Nanobody edits against a Fibrobacter RelE/ParE family toxin

The target, a type II toxin-antitoxin system toxin from Fibrobacter, possibly a single domain of it: MNVVWHAQAEEALVNAAVYIQNHFGIRFREKFVGNVRQTELALRLNPYLGKLEPLLVKREKEYRSIVVGSLNKIIYYVDRDVIYIADFWDVRREPKALAEQTNLFKK

The starting nanobody (VHH): QVQLQESGGGLVQPGGSLRLSCAASGDFRSVVLLGWYRQSPGKQRELVATILSNGLTNHVYSVKGRFTISRENAKNAWYLQMNSLKPEDTGVYYCHALTRLLTDSWGQGTQVTVSS

The two are predicted to dock like this:
Amino acid sequence: MNVVWHAQAEEALVNAAVYIQNHFGIRFREKFVGNVRQTELALRLNPYLGKLEPLLVKREKEYRSIVVGSLNKIIYYVDRDVIYIADFWDVRREPKALAEQTNLFKK
Amino acid sequence: QVQLQESGGGLVQPGGSLRLSCAASGDFRSVVLLGWYRQSPGKQRELVATILSNGLTNHVYSVKGRFTISRENAKNAWYLQMNSLKPEDTGVYYCHALTRLLTDSWGQGTQVTVSS
Repeated sequence: MNVVWHAQAEEALVNAAVYIQNHFGIRFREKFVGNVRQTELALRLNPYLGKLEPLLVKREKEYRSIVVGSLNKIIYYVDRDVIYIADFWDVRREPKALAEQTNLFKK
Repeated sequence: QVQLQESGGGLVQPGGSLRLSCAASGDFRSVVLLGWYRQSPGKQRELVATILSNGLTNHVYSVKGRFTISRENAKNAWYLQMNSLKPEDTGVYYCHALTRLLTDSWGQGTQVTVSS
């Protein structure tokens, strides 16, 4: 199944990777990115691995999430046999902000 | 893909200056982080300086105030101005680019030797 990253999710991933490299070095950024790519591969094989996202219930799309490492999660949905990565979220942020940020998508 | 070529290395006396240049070919617009790294004999490659696409720079403590990273987007190039050079600055200097696809590109390296 194909994976498509929304522009916001892609920007969040890039910003996180740059932050990690600047603060922890290139080796840690390589490991972080590797974890994201392995998770993306797992989703391609089983799009329903992520749990339903409690804060996004009753939206038009069925949002799911899956944790990457200890500090991030991928927010995604499946539409017409495509996996859409809607957000790349830092789990240390307020949970309410996730619901508000997701409202900026087409529902 | 981004391909990188360094220039500007050489032999210089302590207190001297050199300017390193990195020229990029390929999709330079995809680059999100540019940098310079160096490797002394017997040591691991270490960070010297980085510059973001928005112009924000970072320099390691040992070069702060002496080295300045800069970029020239019109020429797909970035530079390391190195002033007040010390023998400890001797090594092979590599330019580096990180792309939006989170892939690395490295130059082949240019030798900088600071010696009496």

The site is a helical surface of the target, with hydrophobic Leu13, Val14, Ala17, Val18, Ile26 and Val33, polar Gln21 and Asn22, and charged Glu10, Arg29, Glu30 and Arg37. None of these binders has been made or tested, and all structures and binding effects are predictions. Numbering is sequential along each chain and follows no antibody scheme. Every edit is in the binder, and each mutant is compared with the parent sequence, the best design so far.

1. Before T50S goes on an order sheet, does it hurt binding? No, it is predicted to be essentially neutral. Thr50 in CDR2 only grazes the target's Asn22, and serine does the same. Both carry a hydroxyl, and the missing methyl group seems to matter little. The parent sequence stays.

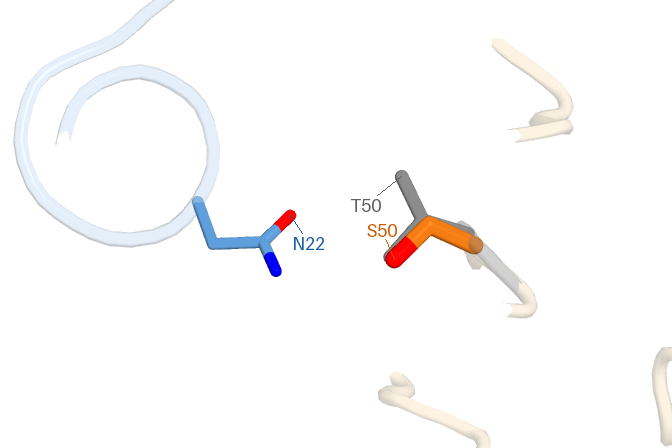
T50S beside the target's Asn22, with the old side chain gray, the new one orange and target residues blue. In every panel, a dashed line is a polar contact in that particular model; the text follows the consensus of the predictions, so the two can differ.

2. Does L98M represent an improvement in binding? No, it is a predicted regression. Leu98 in CDR3 brushes the target's Val18, Gln21 and Arg29, whereas methionine rests against Arg29 alone. The binder's Leu52 also gains contact with Val18, and its Arg100 with Glu10. These gains leave the decline unexplained, and the edit is dropped.

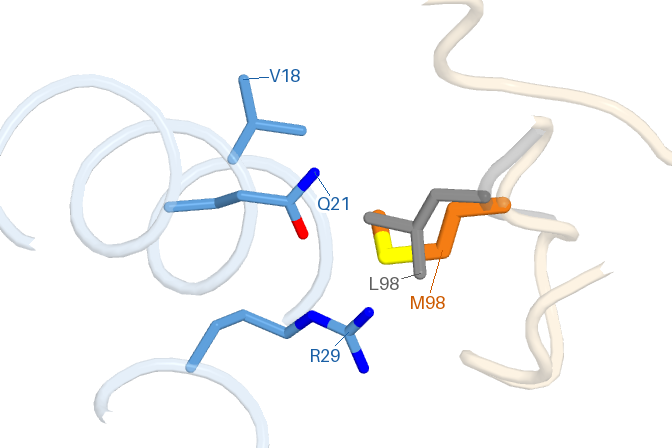
L98M with the target's Val18, Gln21 and Arg29.

3. What is the binding consequence of R100Y? Predicted binding is greatly reduced. Arg100 in CDR3 only skims the target's Val14, yet with tyrosine the binder has no reliable placement. So faint a contact cannot explain this, though arginine's positive charge may suit the nearby Glu10 and Glu11 of the target. Arginine stays.

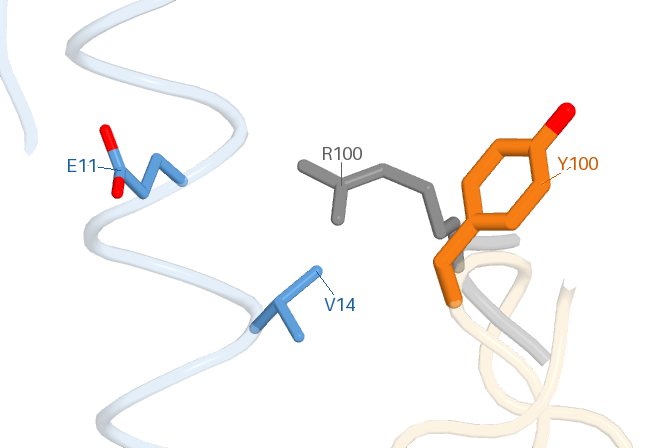
R100Y with the target's Glu11 and Val14.

4. Do T50A and L102Q together hurt binding? Yes, predicted binding suffers badly. In the parent sequence, Thr50 grazes the target's Asn22, while Leu102 in CDR3 nestles against Leu13, Val14, Ala17 and Val33. The mutant cannot be positioned with confidence. A polar amide is probably a poor match for that hydrophobic patch, but the pair does not separate the two effects. Neither edit is kept.

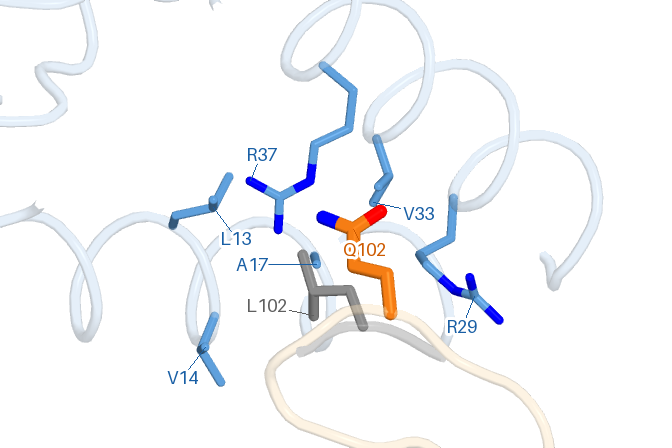
L102Q, overlaid on the parent sequence's pose, with the target's Leu13, Val14, Ala17 and Val33.

5. Is the mutant with L33S and R100T an improvement? No, the prediction is a regression. Leu33 in CDR1 lies against the target's Gln21, while the smaller serine only brushes Gln21 and Val18. Threonine skims Val14 as Arg100 does, and the binder's Leu52 gains contact with Val18. Lost bulk at 33 or lost charge at 100 could be responsible, and both edits are discarded.

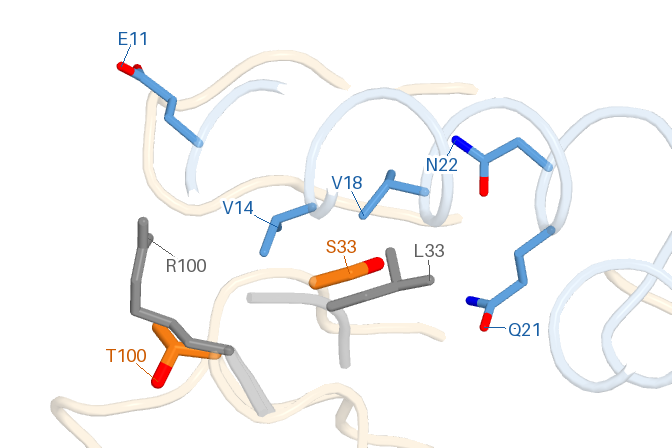
L33S and R100T with the target's Glu11, Val14, Val18, Gln21 and Asn22.

6. What does V32I mean for binding? It means reduced binding, as modelled. Val32 in CDR1 sits against the target's Val14, and so does isoleucine. The contacts offer no explanation, although there may be little room for an extra carbon. Valine is retained.

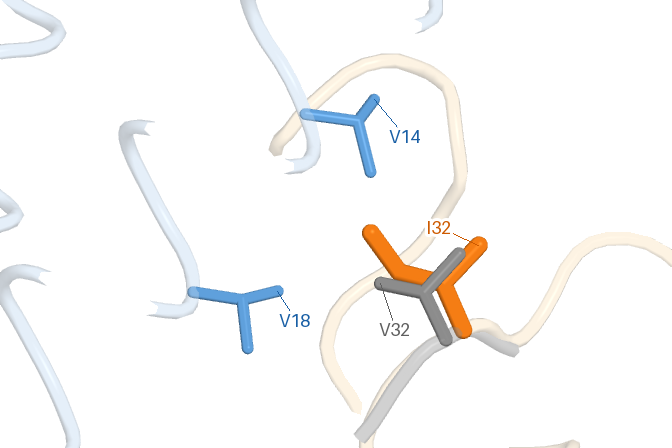
V32I with the target's Val14 and Val18.

7. Before L102A is ordered, is it expected to hurt binding? Yes, severely. Leu102 covers the target's Leu13, Val14, Ala17 and Val33, and with alanine no dependable complex emerges. Alanine is nonpolar too, so this single edit suggests that the patch needs enough bulk to fill it. Leucine stays.

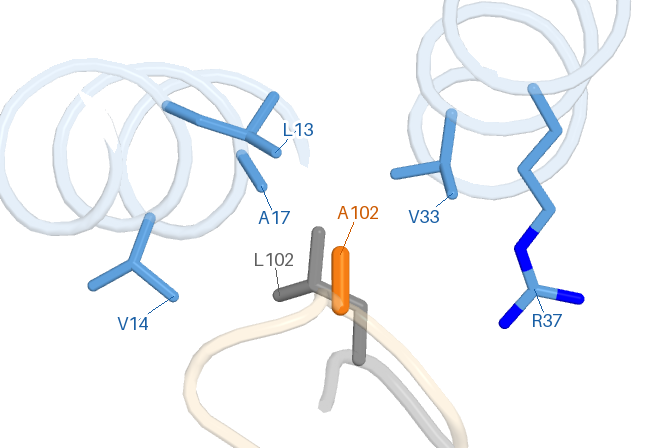
L102A with the target's Leu13, Val14, Ala17 and Val33.

8. Do L52N and R100M represent an improvement? No, they give a large predicted regression. Leu52 in CDR2 and Arg100 lightly touch the target's Val18 and Val14, respectively, and the mutant's placement is uncertain. Losing arginine may be enough, as with R100Y, so this says little about asparagine at 52. The parent sequence stands.

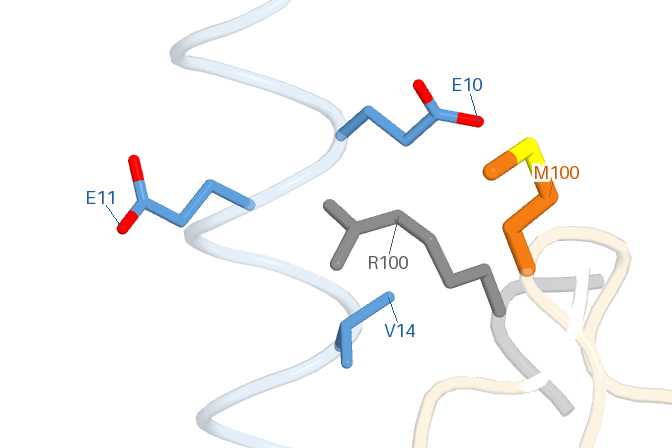
R100M with the target's Glu10, Glu11 and Val14.

9. How does H96L affect binding? Computed binding is about the same. Leucine takes over from His96 in CDR3 against the target's Ile26, a natural hydrophobic partner. The binder's Val32 and Leu52 gain contact with Val18, but its framework Tyr37 loses a hydrogen bond to Gln21. These changes may cancel out, and histidine is kept.

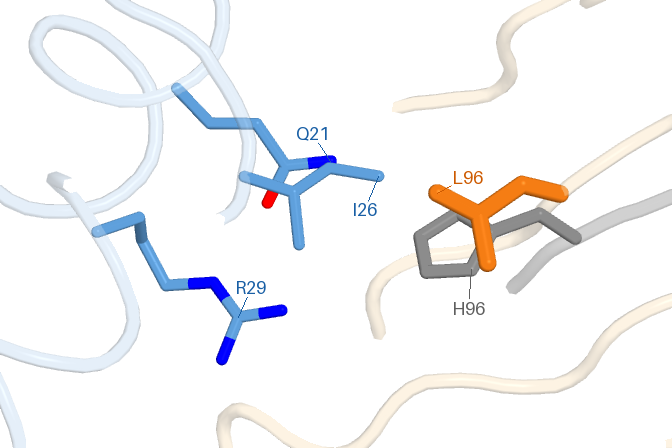
H96L with the target's Gln21, Ile26 and Arg29.

10. Would L98M with D104S hurt binding? Yes, predicted binding suffers greatly. In the parent sequence, Leu98 brushes the target's Val18, Gln21 and Arg29, and Asp104 in CDR3 forms a salt bridge with Arg29, close to the like-charged Glu30. The mutant finds no convincing pose. Since L98M alone costs less, the salt bridge probably outweighs any repulsion from Glu30. Neither edit goes forward.

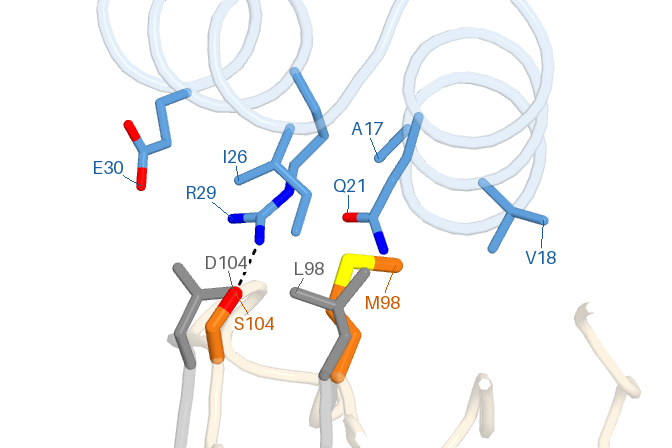
L98M and D104S with the target's Val18, Gln21, Arg29 and Glu30.

11. Does combining R100L and L102G improve binding? No, the modelled regression is large. The pair removes the arginine beside the target's Val14 and the leucine that covers the Leu13, Val14, Ala17 and Val33 patch, and the binding geometry becomes unreliable. Glycine has no side chain to fill that patch, but earlier single edits suggest either change could do the harm. Both are dropped.

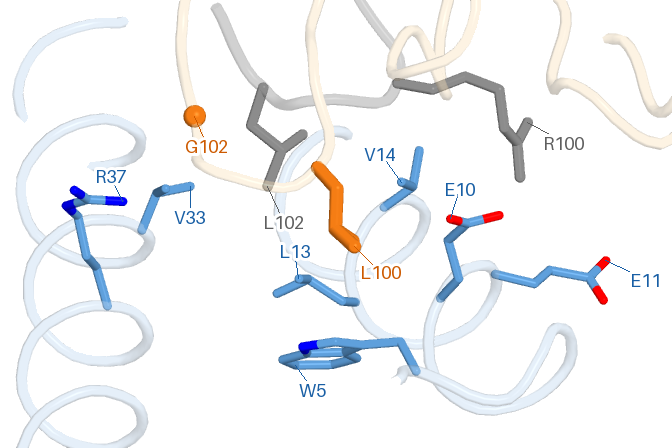
R100L and L102G with the target's Glu10, Glu11, Leu13, Val14 and Val33.

12. What is the binding consequence of V32L with N58L? Binding is predicted to fall sharply. Val32 rests on the target's Val14, and Asn58 in CDR2 grazes Asn22. With both replaced, the binder cannot be placed reliably. Crowding at 32 would agree with V32I, but losing a polar group beside Asn22 may also count. The parent sequence is unchanged.

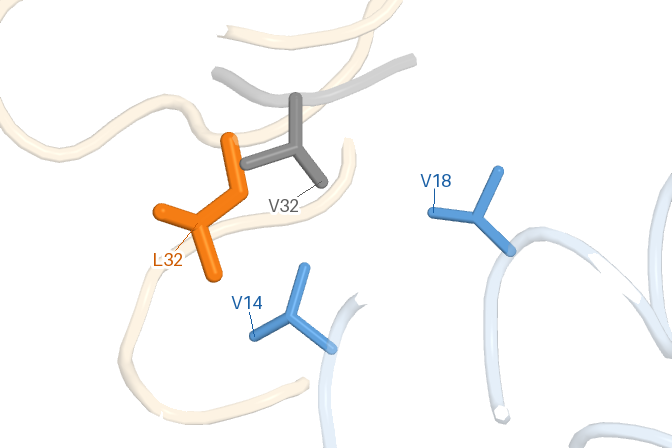
V32L with the target's Val14 and Val18.

13. Before L52M goes on an order sheet, does it hurt binding? No, it is actually predicted to help. Leu52 only just reaches the target's Val18, whereas methionine settles against it. The longer, flexible chain may fit this hydrophobic spot more easily, though leucine makes that contact in some earlier mutants without any overall gain. This mutant becomes the parent sequence.

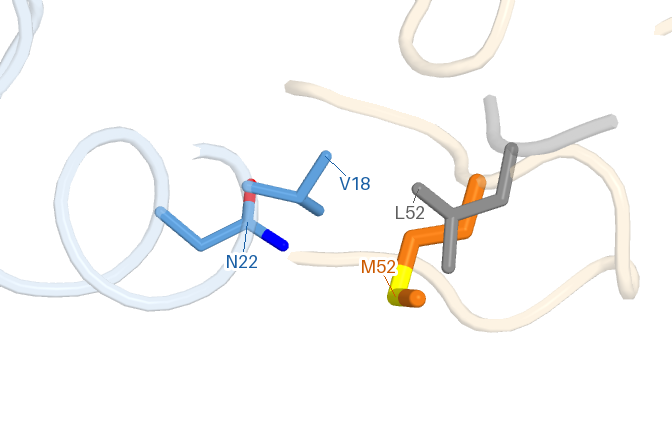
L52M with the target's Val18 and Asn22.

14. Do M52T and L101S represent an improvement? Yes, a predicted improvement. Threonine gives up methionine's close fit with the target's Val18 and lightly touches both Val18 and Asn22. Serine at 101 in CDR3 grazes Arg37, as leucine does. Elsewhere, the binder's His96 gains a hydrogen bond to Gln21, and its Asp104 now lies snugly against Arg29. The binder may be seating itself better, but neither edit can be credited alone. Both enter the parent sequence.

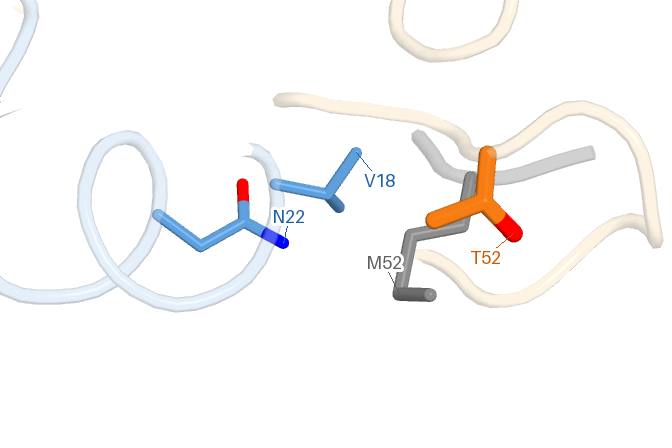
M52T with the target's Val18 and Asn22.

15. What do T50V and L98I mean for binding? They mean much weaker predicted binding. In the current parent sequence, Thr50 hydrogen-bonds to the target's Asn22; valine has no hydroxyl and merely grazes it. Isoleucine keeps the contact Leu98 now makes with Arg29, but the binder's Leu33 loses its close fit with Asn22, and Asp104 its close fit with Arg29. The missing hydrogen bond is a plausible cause, though altered branching at 98 may contribute. Neither edit is kept.

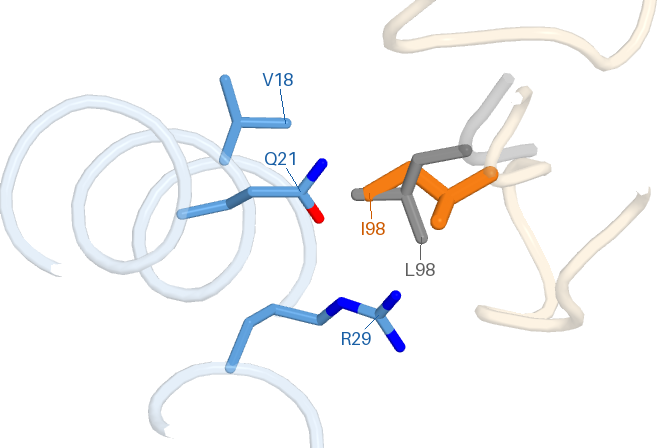
L98I with the target's Val18, Gln21 and Arg29.

16. Would F28Y hurt binding? No, the computed effect is essentially neutral. Neither Phe28 in CDR1 nor tyrosine makes lasting contact with the target, so the added hydroxyl presumably has nothing to engage there. Phenylalanine stays.

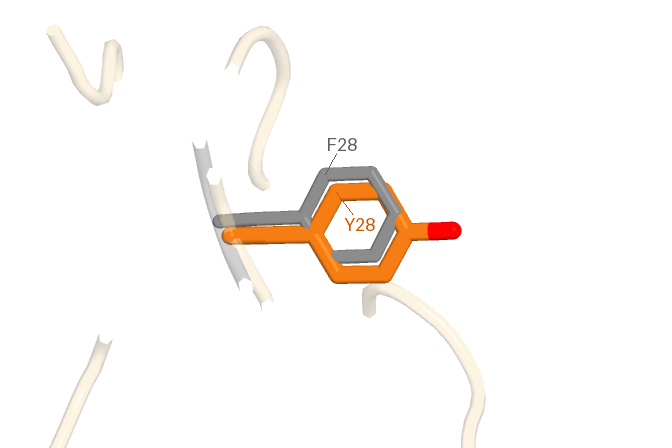
F28Y, with no target residue close enough to be drawn.

17. Is the mutant with T52I and L98Q an improvement? No, it is a large predicted regression. In the parent sequence, Thr52 brushes the target's Val18 and Asn22, and Leu98 leans on Arg29. The mutant yields no trustworthy arrangement. Position 52 accepts quite different side chains, while every mutant that replaces Leu98 fares worse, which casts suspicion on glutamine without isolating it. Both edits are discarded.

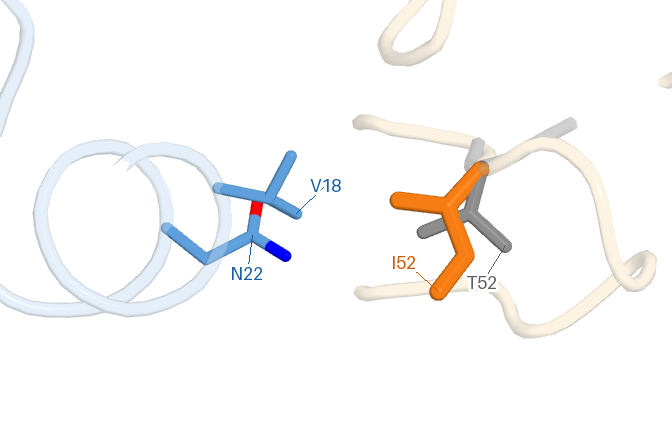
T52I, overlaid on the parent sequence's pose, with the target's Val18 and Asn22.

The best design overall is mutant 14, which differs from the start by L52T and L101S. It is predicted to bind far better than the start, with moderate confidence in the modelled interface.

Its sequence: QVQLQESGGGLVQPGGSLRLSCAASGDFRSVVLLGWYRQSPGKQRELVATITSNGLTNHVYSVKGRFTISRENAKNAWYLQMNSLKPEDTGVYYCHALTRSLTDSWGQGTQVTVSS

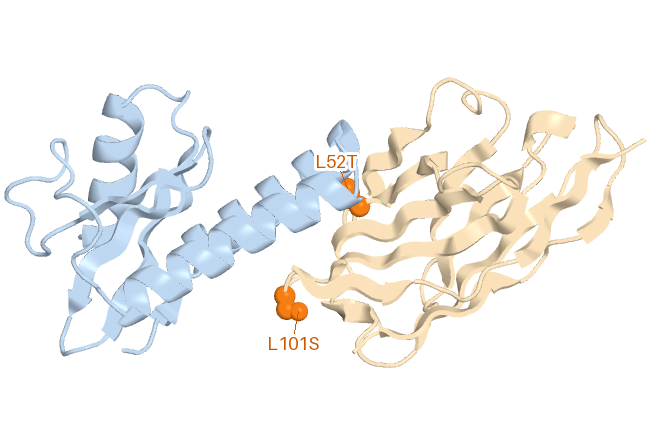
The whole final complex, with the target pale blue, the binder pale orange and the side chains that differ from the start as orange spheres.

For this target, the predictions favor a well-fitted hydrophobic center with polar partners around it. The binder needs leucine-like bulk at 102 for the target's Leu13, Val14, Ala17 and Val33, and a compact valine at 32 for Val14 and Val18. Its Leu33 spans Val18, Gln21 and Asn22, while Tyr37, His96 and framework Trp106 gather around Ile26.

On the polar side, the favored design has Tyr37 and His96 hydrogen-bonding to the target's Gln21, a hydroxyl at 50 for Asn22, and Asp104 pairing with Arg29, supported by Leu98. Arg100 appears worth keeping despite its slight contact. Threonine at 52 and serine at 101 are favored as a pair.

The predictions argue against shrinking 102, enlarging 32, or replacing Leu98 or Arg100. On the less direct evidence of paired edits, they also disfavor a polar residue at 102, a small one at 33, and removing the hydroxyl at 50 or the negative charge at 104.